# Side-chain replacements in a minibinder against an ArsR family regulator

The target was an ArsR family transcriptional regulator.

Target sequence: MGEYQLDSVLSAVADPTRRAILDRLRVSDARVTELAREFPISLNSTSKHIKVLERAQLVHRHVRGRDHVLSLRAEALGDAVAWMTQYREFWEQRLAALEAFVLAGDPEAGDPEAGDGRADDAAPPSSPDDAPKGAAR

Starting binder sequence: GPNIEFVPFEDLSEETKENAEDILEYFNLDEAREFLKELEAEEVPDPDQYQTLRHAIARLEAKEAEEEEGQ

The two are predicted to dock like this:
């Protein structure tokens, strides 16, 4: 899957109404009419939102009798989730390294008194005290 | 009330033409008629939505008439 498909999915979910439609479809399939009545949007806007979701392959439309029924295609989110997960893993690795650095300085290496063995082992710098307190990303 | 004049399809804006095509794709005739009834009951109906529904309904009606004649 290329960056083009990723762009399409990310653009589709950037809208709060389209996210609400996807959330609704997680519960059950829905006719387009049901979505038009459940959200405070016009019929024309509903059709446009659904068209964007279809183009991103986030929803599938099929006919059941005379009804046009939409179902969620969660598979299309996979690449976006994978991409976002890379950044979460990157951040988690940095936090784990920081934690290990702080703990290595805590036991005795963080105190100037701890000169046991390798005298020039500088205690790793205490991570800035600010990092743990600024836990908001 | 709000008598909105019917506009021939070729005189609609490109956006309204596209919306009418989308109705054909996403709704059946009964649903489209229900939405039009609701729109006509509004104090100030949206003119673009009115044209969209009127044109879509006309085409859905023609389609059903063809199916009935085809046996």
């Amino acid at each position: 899957m290329g960056e083009y498909q990723l762009d399409s999915v990310l653009s589709a979910v950037a809208d709060p109404t389209r996210r609400a439609i996807l959330d609704r479809l997680r519960v059950s399939d829905a006719r387009v009419t049901e979505l038009a009545r459940e959200f405070p949007i016009s019929l024309n806007s509903t059709s446009k939102h659904i068209k964007v979701l279809e183009r991103a392959q986030l929803v599938h439309r099929h006919v059941r009798g005379r009804d046009h029924v939409l179902s969620l295609r969660a598979e299309a989110l996979g690449d976006a989730v994978a991409w976002m997960t890379q950044y979460r893993e990157f951040w988690e690795q940095r936090l784990a390294a920081l934690e290990a650095f702080v703990l290595a300085g805590d036991p005795e290496a963080g105190d100037p008194e701890a000169g046991d063995g390798r005298a020039d082992d500088a205690a790793p710098p205490s991570s800035p005290d600010d990092a743990p307190k600024g836990a908001a990303r | 009330g709000p008598n909105i004049e019917f506009v021939p399809f070729e005189d609609l804006s490109e956006e309204t033409k596209e919306n009418a095509e989308d109705i054909l794709e996403y709704f059946n005739l009964d649903e489209a008629r229900e939405f039009l009834k609701e729109l006509e009951a509004e104090e100030v109906p949206d003119p673009d939505q009115y044209q969209t529904l009127r044109h879509a309904i006309a085409r859905l009606e023609a389609k059903e008439a063809e199916e009935e004649e085809g046996q």

All structures and binding changes described here were computed predictions, not measurements.

## Round 1: L53V

After L53V, the binder was predicted to bind more loosely than the starting design. Leu53, in the binder's third helix, had rested against target Leu43. Valine is shorter and less suited to a helix, either of which may have mattered, but the variant could not be placed reliably on the target.

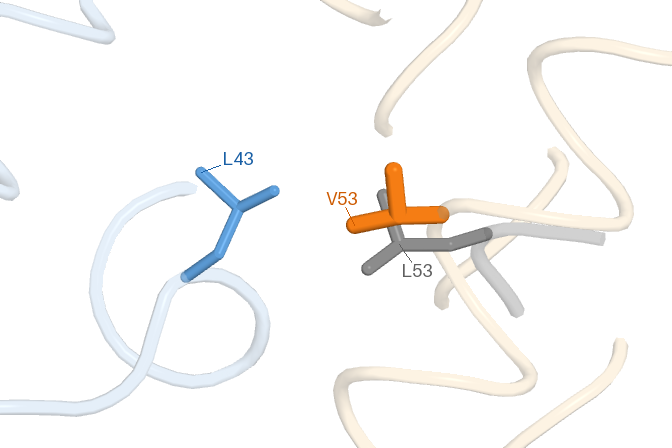
L53V beside target Leu43, with the old side chain in gray, the new one in orange and the target in blue. Throughout, dashed lines are the polar contacts of just the one model drawn; the text follows the consensus of the predictions, so the two can differ.

## Round 2: E31P

Relative to the running best, E31P sharply reduced predicted binding. Binder Glu31, in the second helix, had formed a salt bridge with target Arg31 and a hydrogen bond with target Thr33. Proline can make neither and may have distorted the helix, although no dependable model of the complex emerged.

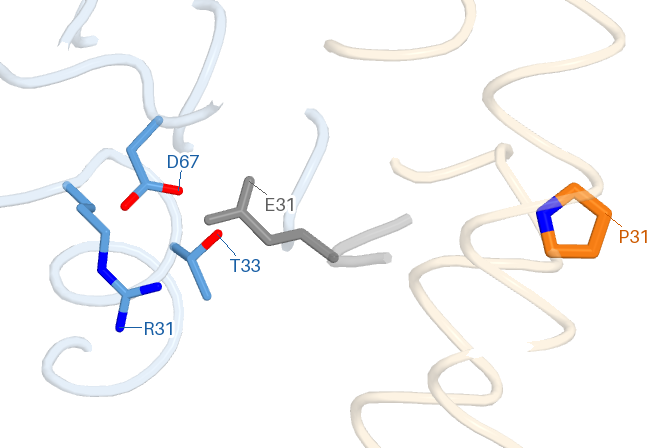
E31P overlaid on the earlier design's pose, with target Arg31, Thr33 and Asp67.

## Round 3: D30G+Q49I

With D30G+Q49I installed, the design was expected to be an inferior binder. Glycine in the second helix removed binder Asp30's salt bridge to target Arg66. In the third helix, binder Gln49 had leaned on target Leu43, whereas isoleucine only grazed target Ser42 and Asn44. Either loss could have been responsible.

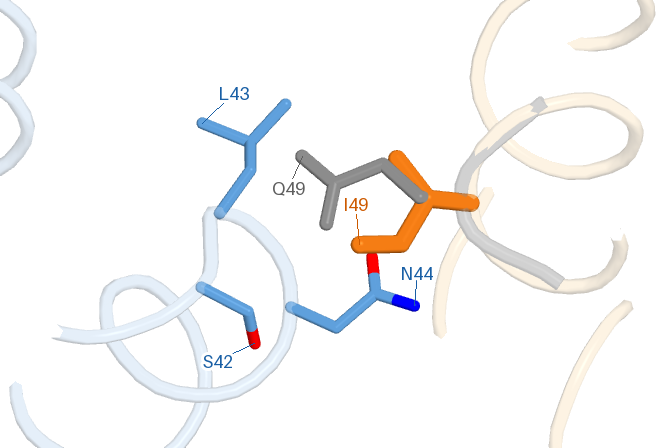
Q49I with target Ser42, Leu43 and Asn44.

## Round 4: F35V

After F35V, modelled binding was weaker. From the second helix, binder Phe35 had covered target Thr33, Ala36, Arg37 and Leu43, of which valine reached only Leu43. Binder Thr52 also lost its hydrogen bond to target Asn44. A small hydrophobic side chain apparently could not substitute for the broad ring.

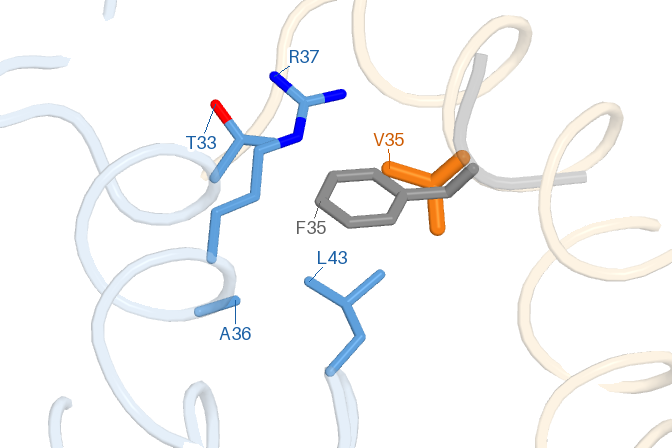
F35V with target Thr33, Ala36, Arg37 and Leu43.

## Round 5: P8S+Q49I

The P8S+Q49I variant reduced predicted binding. Binder position 8, in a loop, made no lasting target contact as either residue. Binder Ile49 again left target Leu43, this time settling against Ser42. That repetition cast suspicion on isoleucine, but neither round tested it alone.

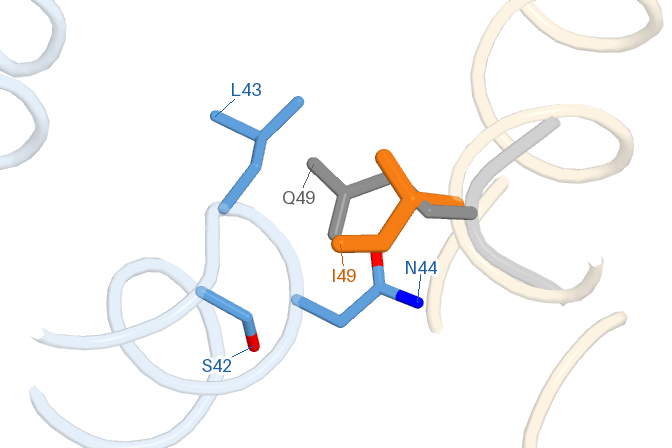
Q49I near target Ser42, Leu43 and Asn44.

## Round 6: E31T+E64Q

With E31T+E64Q installed, the binder was predicted to be about equivalent, so the starting design remained the running best. Binder Thr31 kept the hydrogen bond to target Thr33 while shedding both the attraction to target Arg31 and the repulsion from target Asp67, changes that may have cancelled. In the third helix, binder Gln64 gave up glutamate's salt bridge to target Arg66.

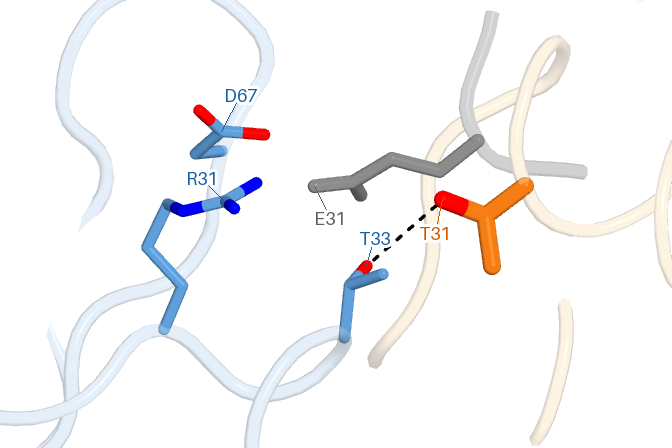
E31T with target Arg31, Thr33 and Asp67.

## Round 7: E31D

After E31D, the binder was predicted to bind more tightly and became the running best. Aspartate preserved glutamate's contacts with target Arg31 and Thr33, and still lay near the like charge of target Asp67. Nearby, binder Phe27 gained contact with target Ala36, while binder Tyr26 left target Val32. The shorter acid may have seated this region better, though its own contacts did not explain the gain.

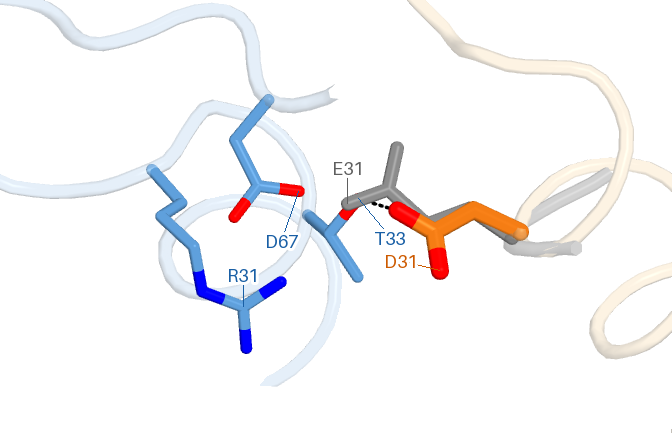
E31D with target Arg31, Thr33 and Asp67.

## Round 8: Q49M

Relative to the running best, Q49M improved predicted binding and was carried forward. In that running best, binder Gln49 had hydrogen-bonded to the target's Asn44 side chain and to its backbone at Leu43 and Asn44. Methionine kept only the packing against Leu43. Its flexible, unbranched, nonpolar chain plausibly suited that leucine better than polar glutamine or branched isoleucine. Other contacts moved too, including a new salt bridge from binder Asp22 to target Lys48 and looser contact between binder Leu53 and target Leu43.

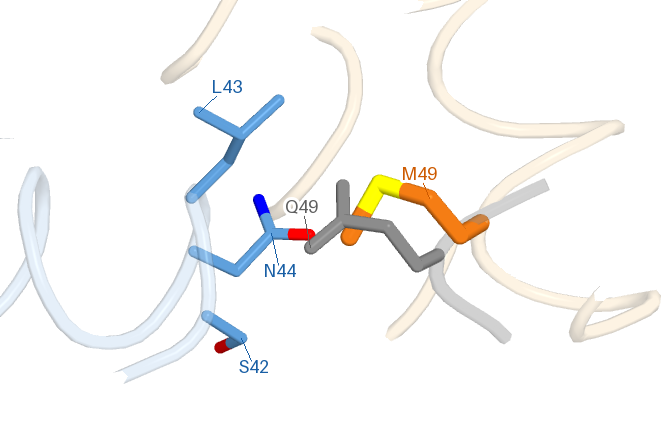
Q49M with target Ser42, Leu43 and Asn44.

## Round 9: Y26H+L53F

With Y26H+L53F installed, the design was expected to be a far inferior binder. Binder Tyr26, in the loop after the first helix, had lain against target Ser47, Ile50, Lys51 and Arg61 and hydrogen-bonded to Glu54. Binder Leu53 had only brushed target Leu43. Losing tyrosine seemed the likelier cause, but the replacements came together and the variant's placement was uncertain.

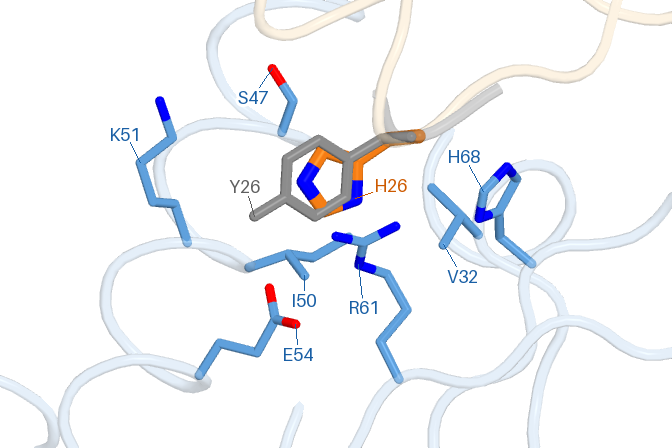
Y26H overlaid on the earlier design's pose, with target residues including Ser47, Ile50, Lys51, Glu54 and Arg61.

## Round 10: D22F+E25D

After D22F+E25D, both in the first helix, modelled binding was much weaker. Binder Phe22 touched target Val32, Ser47, Ile50 and Lys51 but sacrificed aspartate's salt bridges to Lys48 and Lys51. It may also have crowded binder Tyr26, which lost contact with target Ser47 and Lys51. Binder Asp25 kept a backbone hydrogen bond to target Arg61 but lacked glutamate's salt bridge. The share of each replacement was unresolved.

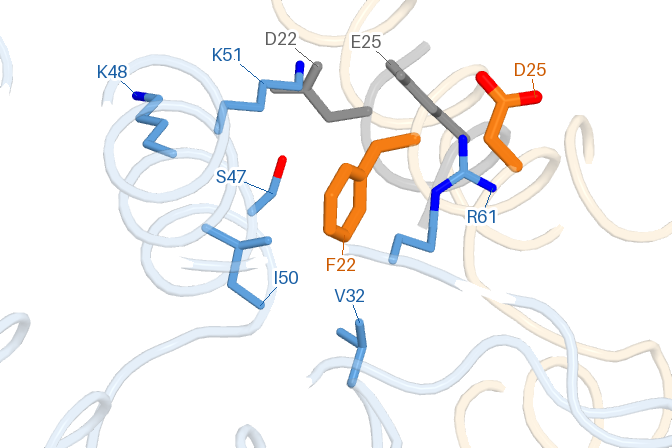
D22F+E25D with target Val32, Ser47, Lys48, Ile50, Lys51 and Arg61.

## Round 11: L24A+E68A

The L24A+E68A variant improved predicted binding and became the running best. Neither binder position, in the first and third helices respectively, held a steady target contact before or after, although binder Leu53 regained its packing against target Leu43. Alanine favors helices and may have subtly adjusted the fold, but neither replacement could be credited alone.

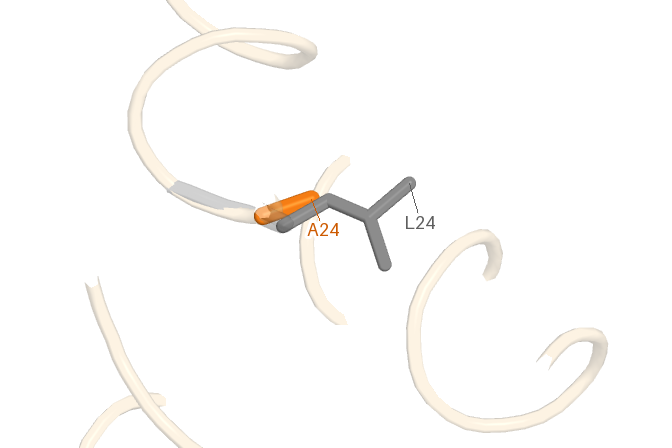
L24A, with no target residue close enough to be drawn.

## Round 12: E14D

With E14D installed, the binder was predicted to be about as good as the running best, and the replacement was not kept. Neither acid at this first-helix position engaged the target consistently.

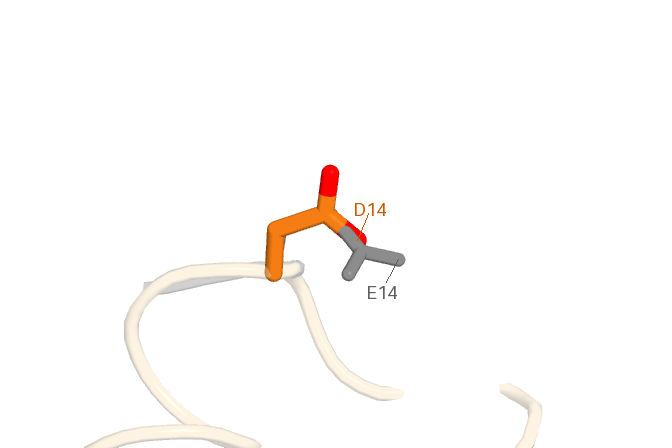
E14D, with no target residue near enough to show.

## Round 13: Y26N

After Y26N, the binder was expected to bind far more loosely. Asparagine hydrogen-bonded to target Ser47 and Arg61 but abandoned tyrosine's contacts with Ile50, Lys51 and Glu54. Salt bridges from binder Glu18 to target Lys51 and from binder Glu25 to target Arg61 also disappeared. New hydrogen bonds apparently could not make up for a ring that filled the site and supported its neighbors.

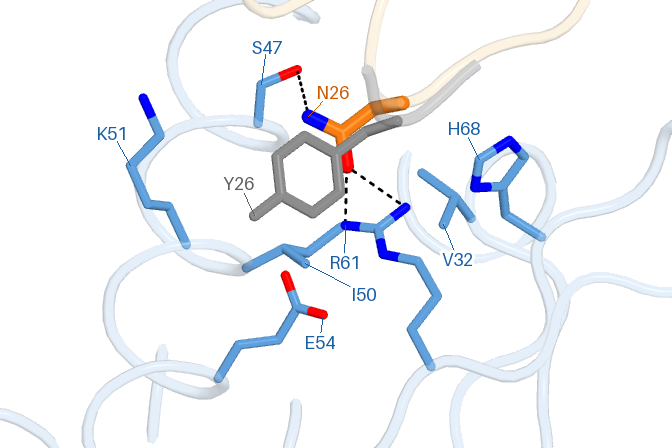
Y26N with target residues including Ser47, Ile50, Lys51, Glu54 and Arg61.

## Round 14: H55N

H55N did essentially nothing to predicted binding and was not carried forward. This fitted its place in the binder's third helix, where neither histidine nor asparagine maintained contact with the target.

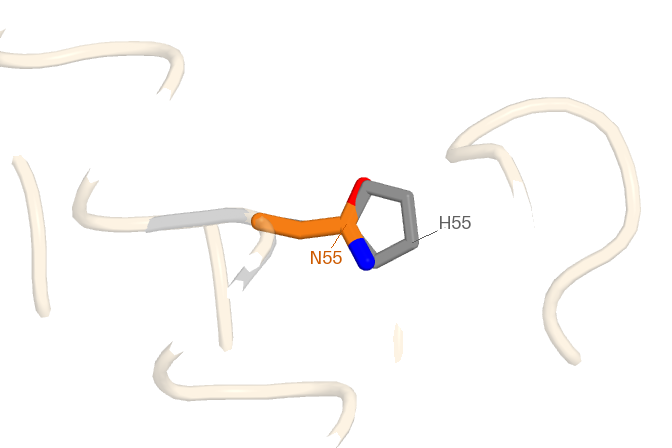
H55N, with no target residue within drawing range.

## Round 15: E25P

With E25P installed, the design was predicted to be a much poorer binder. At the end of the first helix, binder Glu25 had held target Arg61 through packing, a salt bridge and a backbone hydrogen bond. Proline removed the charge and may have bent the backbone leading into binder Tyr26, but the modelled complex was too uncertain to confirm this.

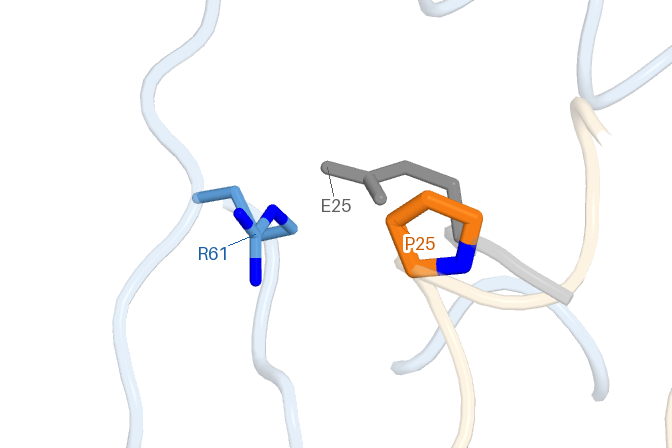
E25P with target Arg61.

## Round 16: F35Q

After F35Q, computed binding was far weaker. Like valine earlier, glutamine touched only target Leu43, losing the ring's contacts with Thr33 and Arg37. Among other losses, binder Met49 slipped off target Leu43. Both replacements at position 35 suggested a need for a large nonpolar surface.

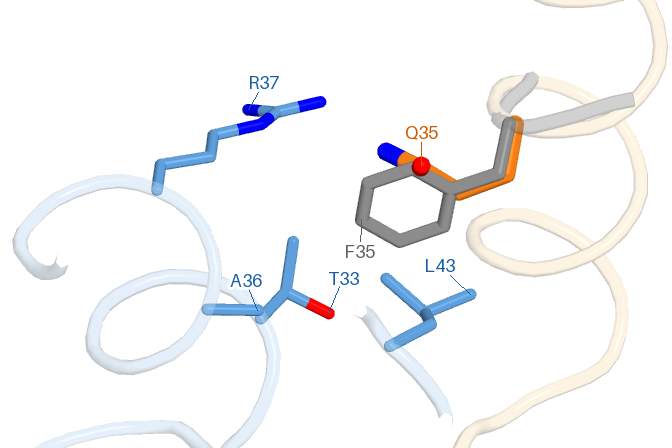
F35Q with target Thr33, Ala36, Arg37 and Leu43.

## Round 17: R59I

R59I left predicted binding essentially unchanged and was not retained. Exchanging a charge for a hydrophobic group in the binder's third helix probably mattered little because neither side chain had a stable partner on the target.

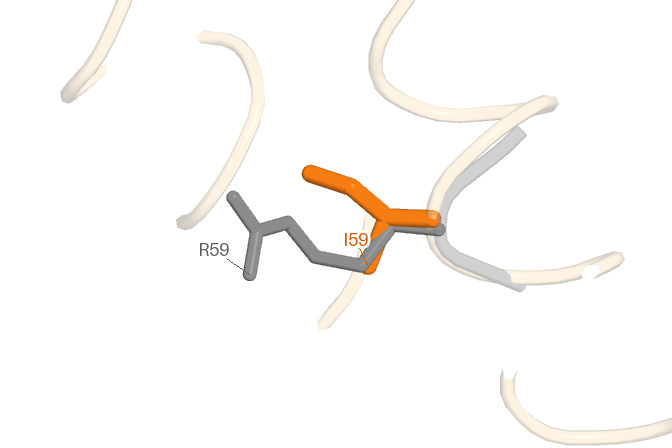
R59I, with no target residue close enough to appear.

## Round 18: Y26W

With Y26W installed, the binder was expected to be greatly inferior. Its pose shifted, placing binder Trp26 against target Val13, Arg19, Leu22, Asp23 and Leu77. Binder Asn19 and Asp22 lost their links to target Lys48, as did binder Asp30 to target Arg66. The bulkier ring probably did not fit tyrosine's site, so aromatic character alone seemed insufficient.

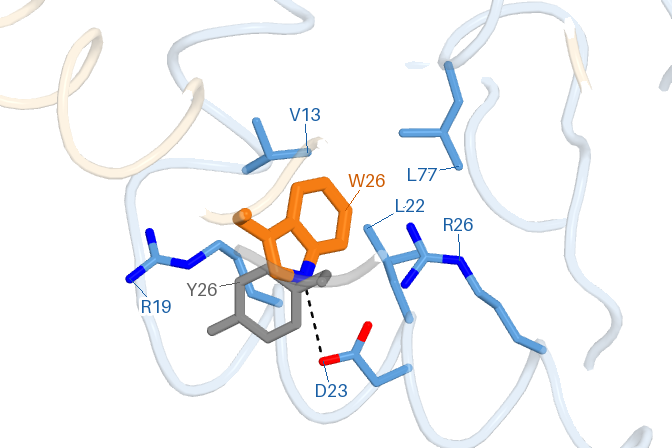
Y26W with the old binder overlaid on the new pose, beside target Val13, Arg19, Leu22, Asp23, Arg26 and Leu77.

## The overall best design

The design from round 11, carrying L24A+E31D+Q49M+E68A, was predicted to bind far better than the start, and its interface was modelled with confidence.

Final sequence: GPNIEFVPFEDLSEETKENAEDIAEYFNLDDAREFLKELEAEEVPDPDMYQTLRHAIARLEAKEAEEAEGQ

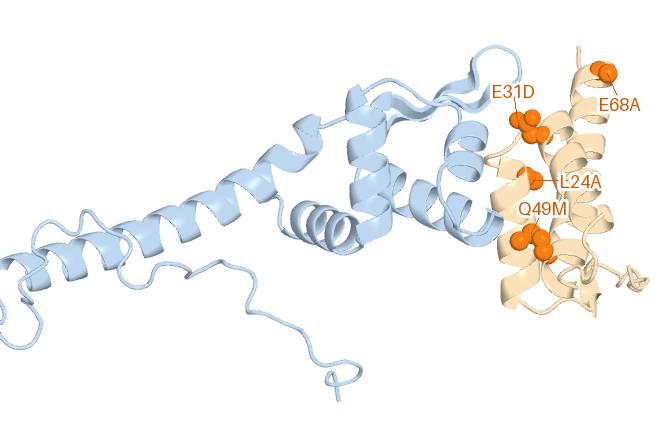
The final complex, with the target in pale blue, the binder in pale orange and the side chains that differ from the start as orange spheres.

## What this target wants from a binder

The predictions favored an aromatic center. Binder Tyr26 lay against target Ile50 and its neighbors while hydrogen-bonding to Glu54, and binder Phe27 and Phe35 covered the surface around target Thr33 and Leu43. Binder Ile23, Met49 and Leu53 completed the nonpolar cluster on that leucine, with methionine the preferred residue tried at 49.

Around this center, the favored design matched binder acids to target bases: Glu18 to Lys51, Asp22 to Lys48 and Lys51, Glu25 to Arg61, Asp30 to Arg66, Asp31 to Arg31, and Glu34 and Glu38 to Arg37. Not every pairing was tested separately, but the shorter acid was preferred at binder position 31.

The predictions argued against proline at binder positions 25 and 31, smaller or larger substitutes for Tyr26, removing the ring of Phe35, and shortening Leu53 to valine. Isoleucine at 49 and loss of the acids at 22 or 30 were also suspect, though seen only in paired replacements.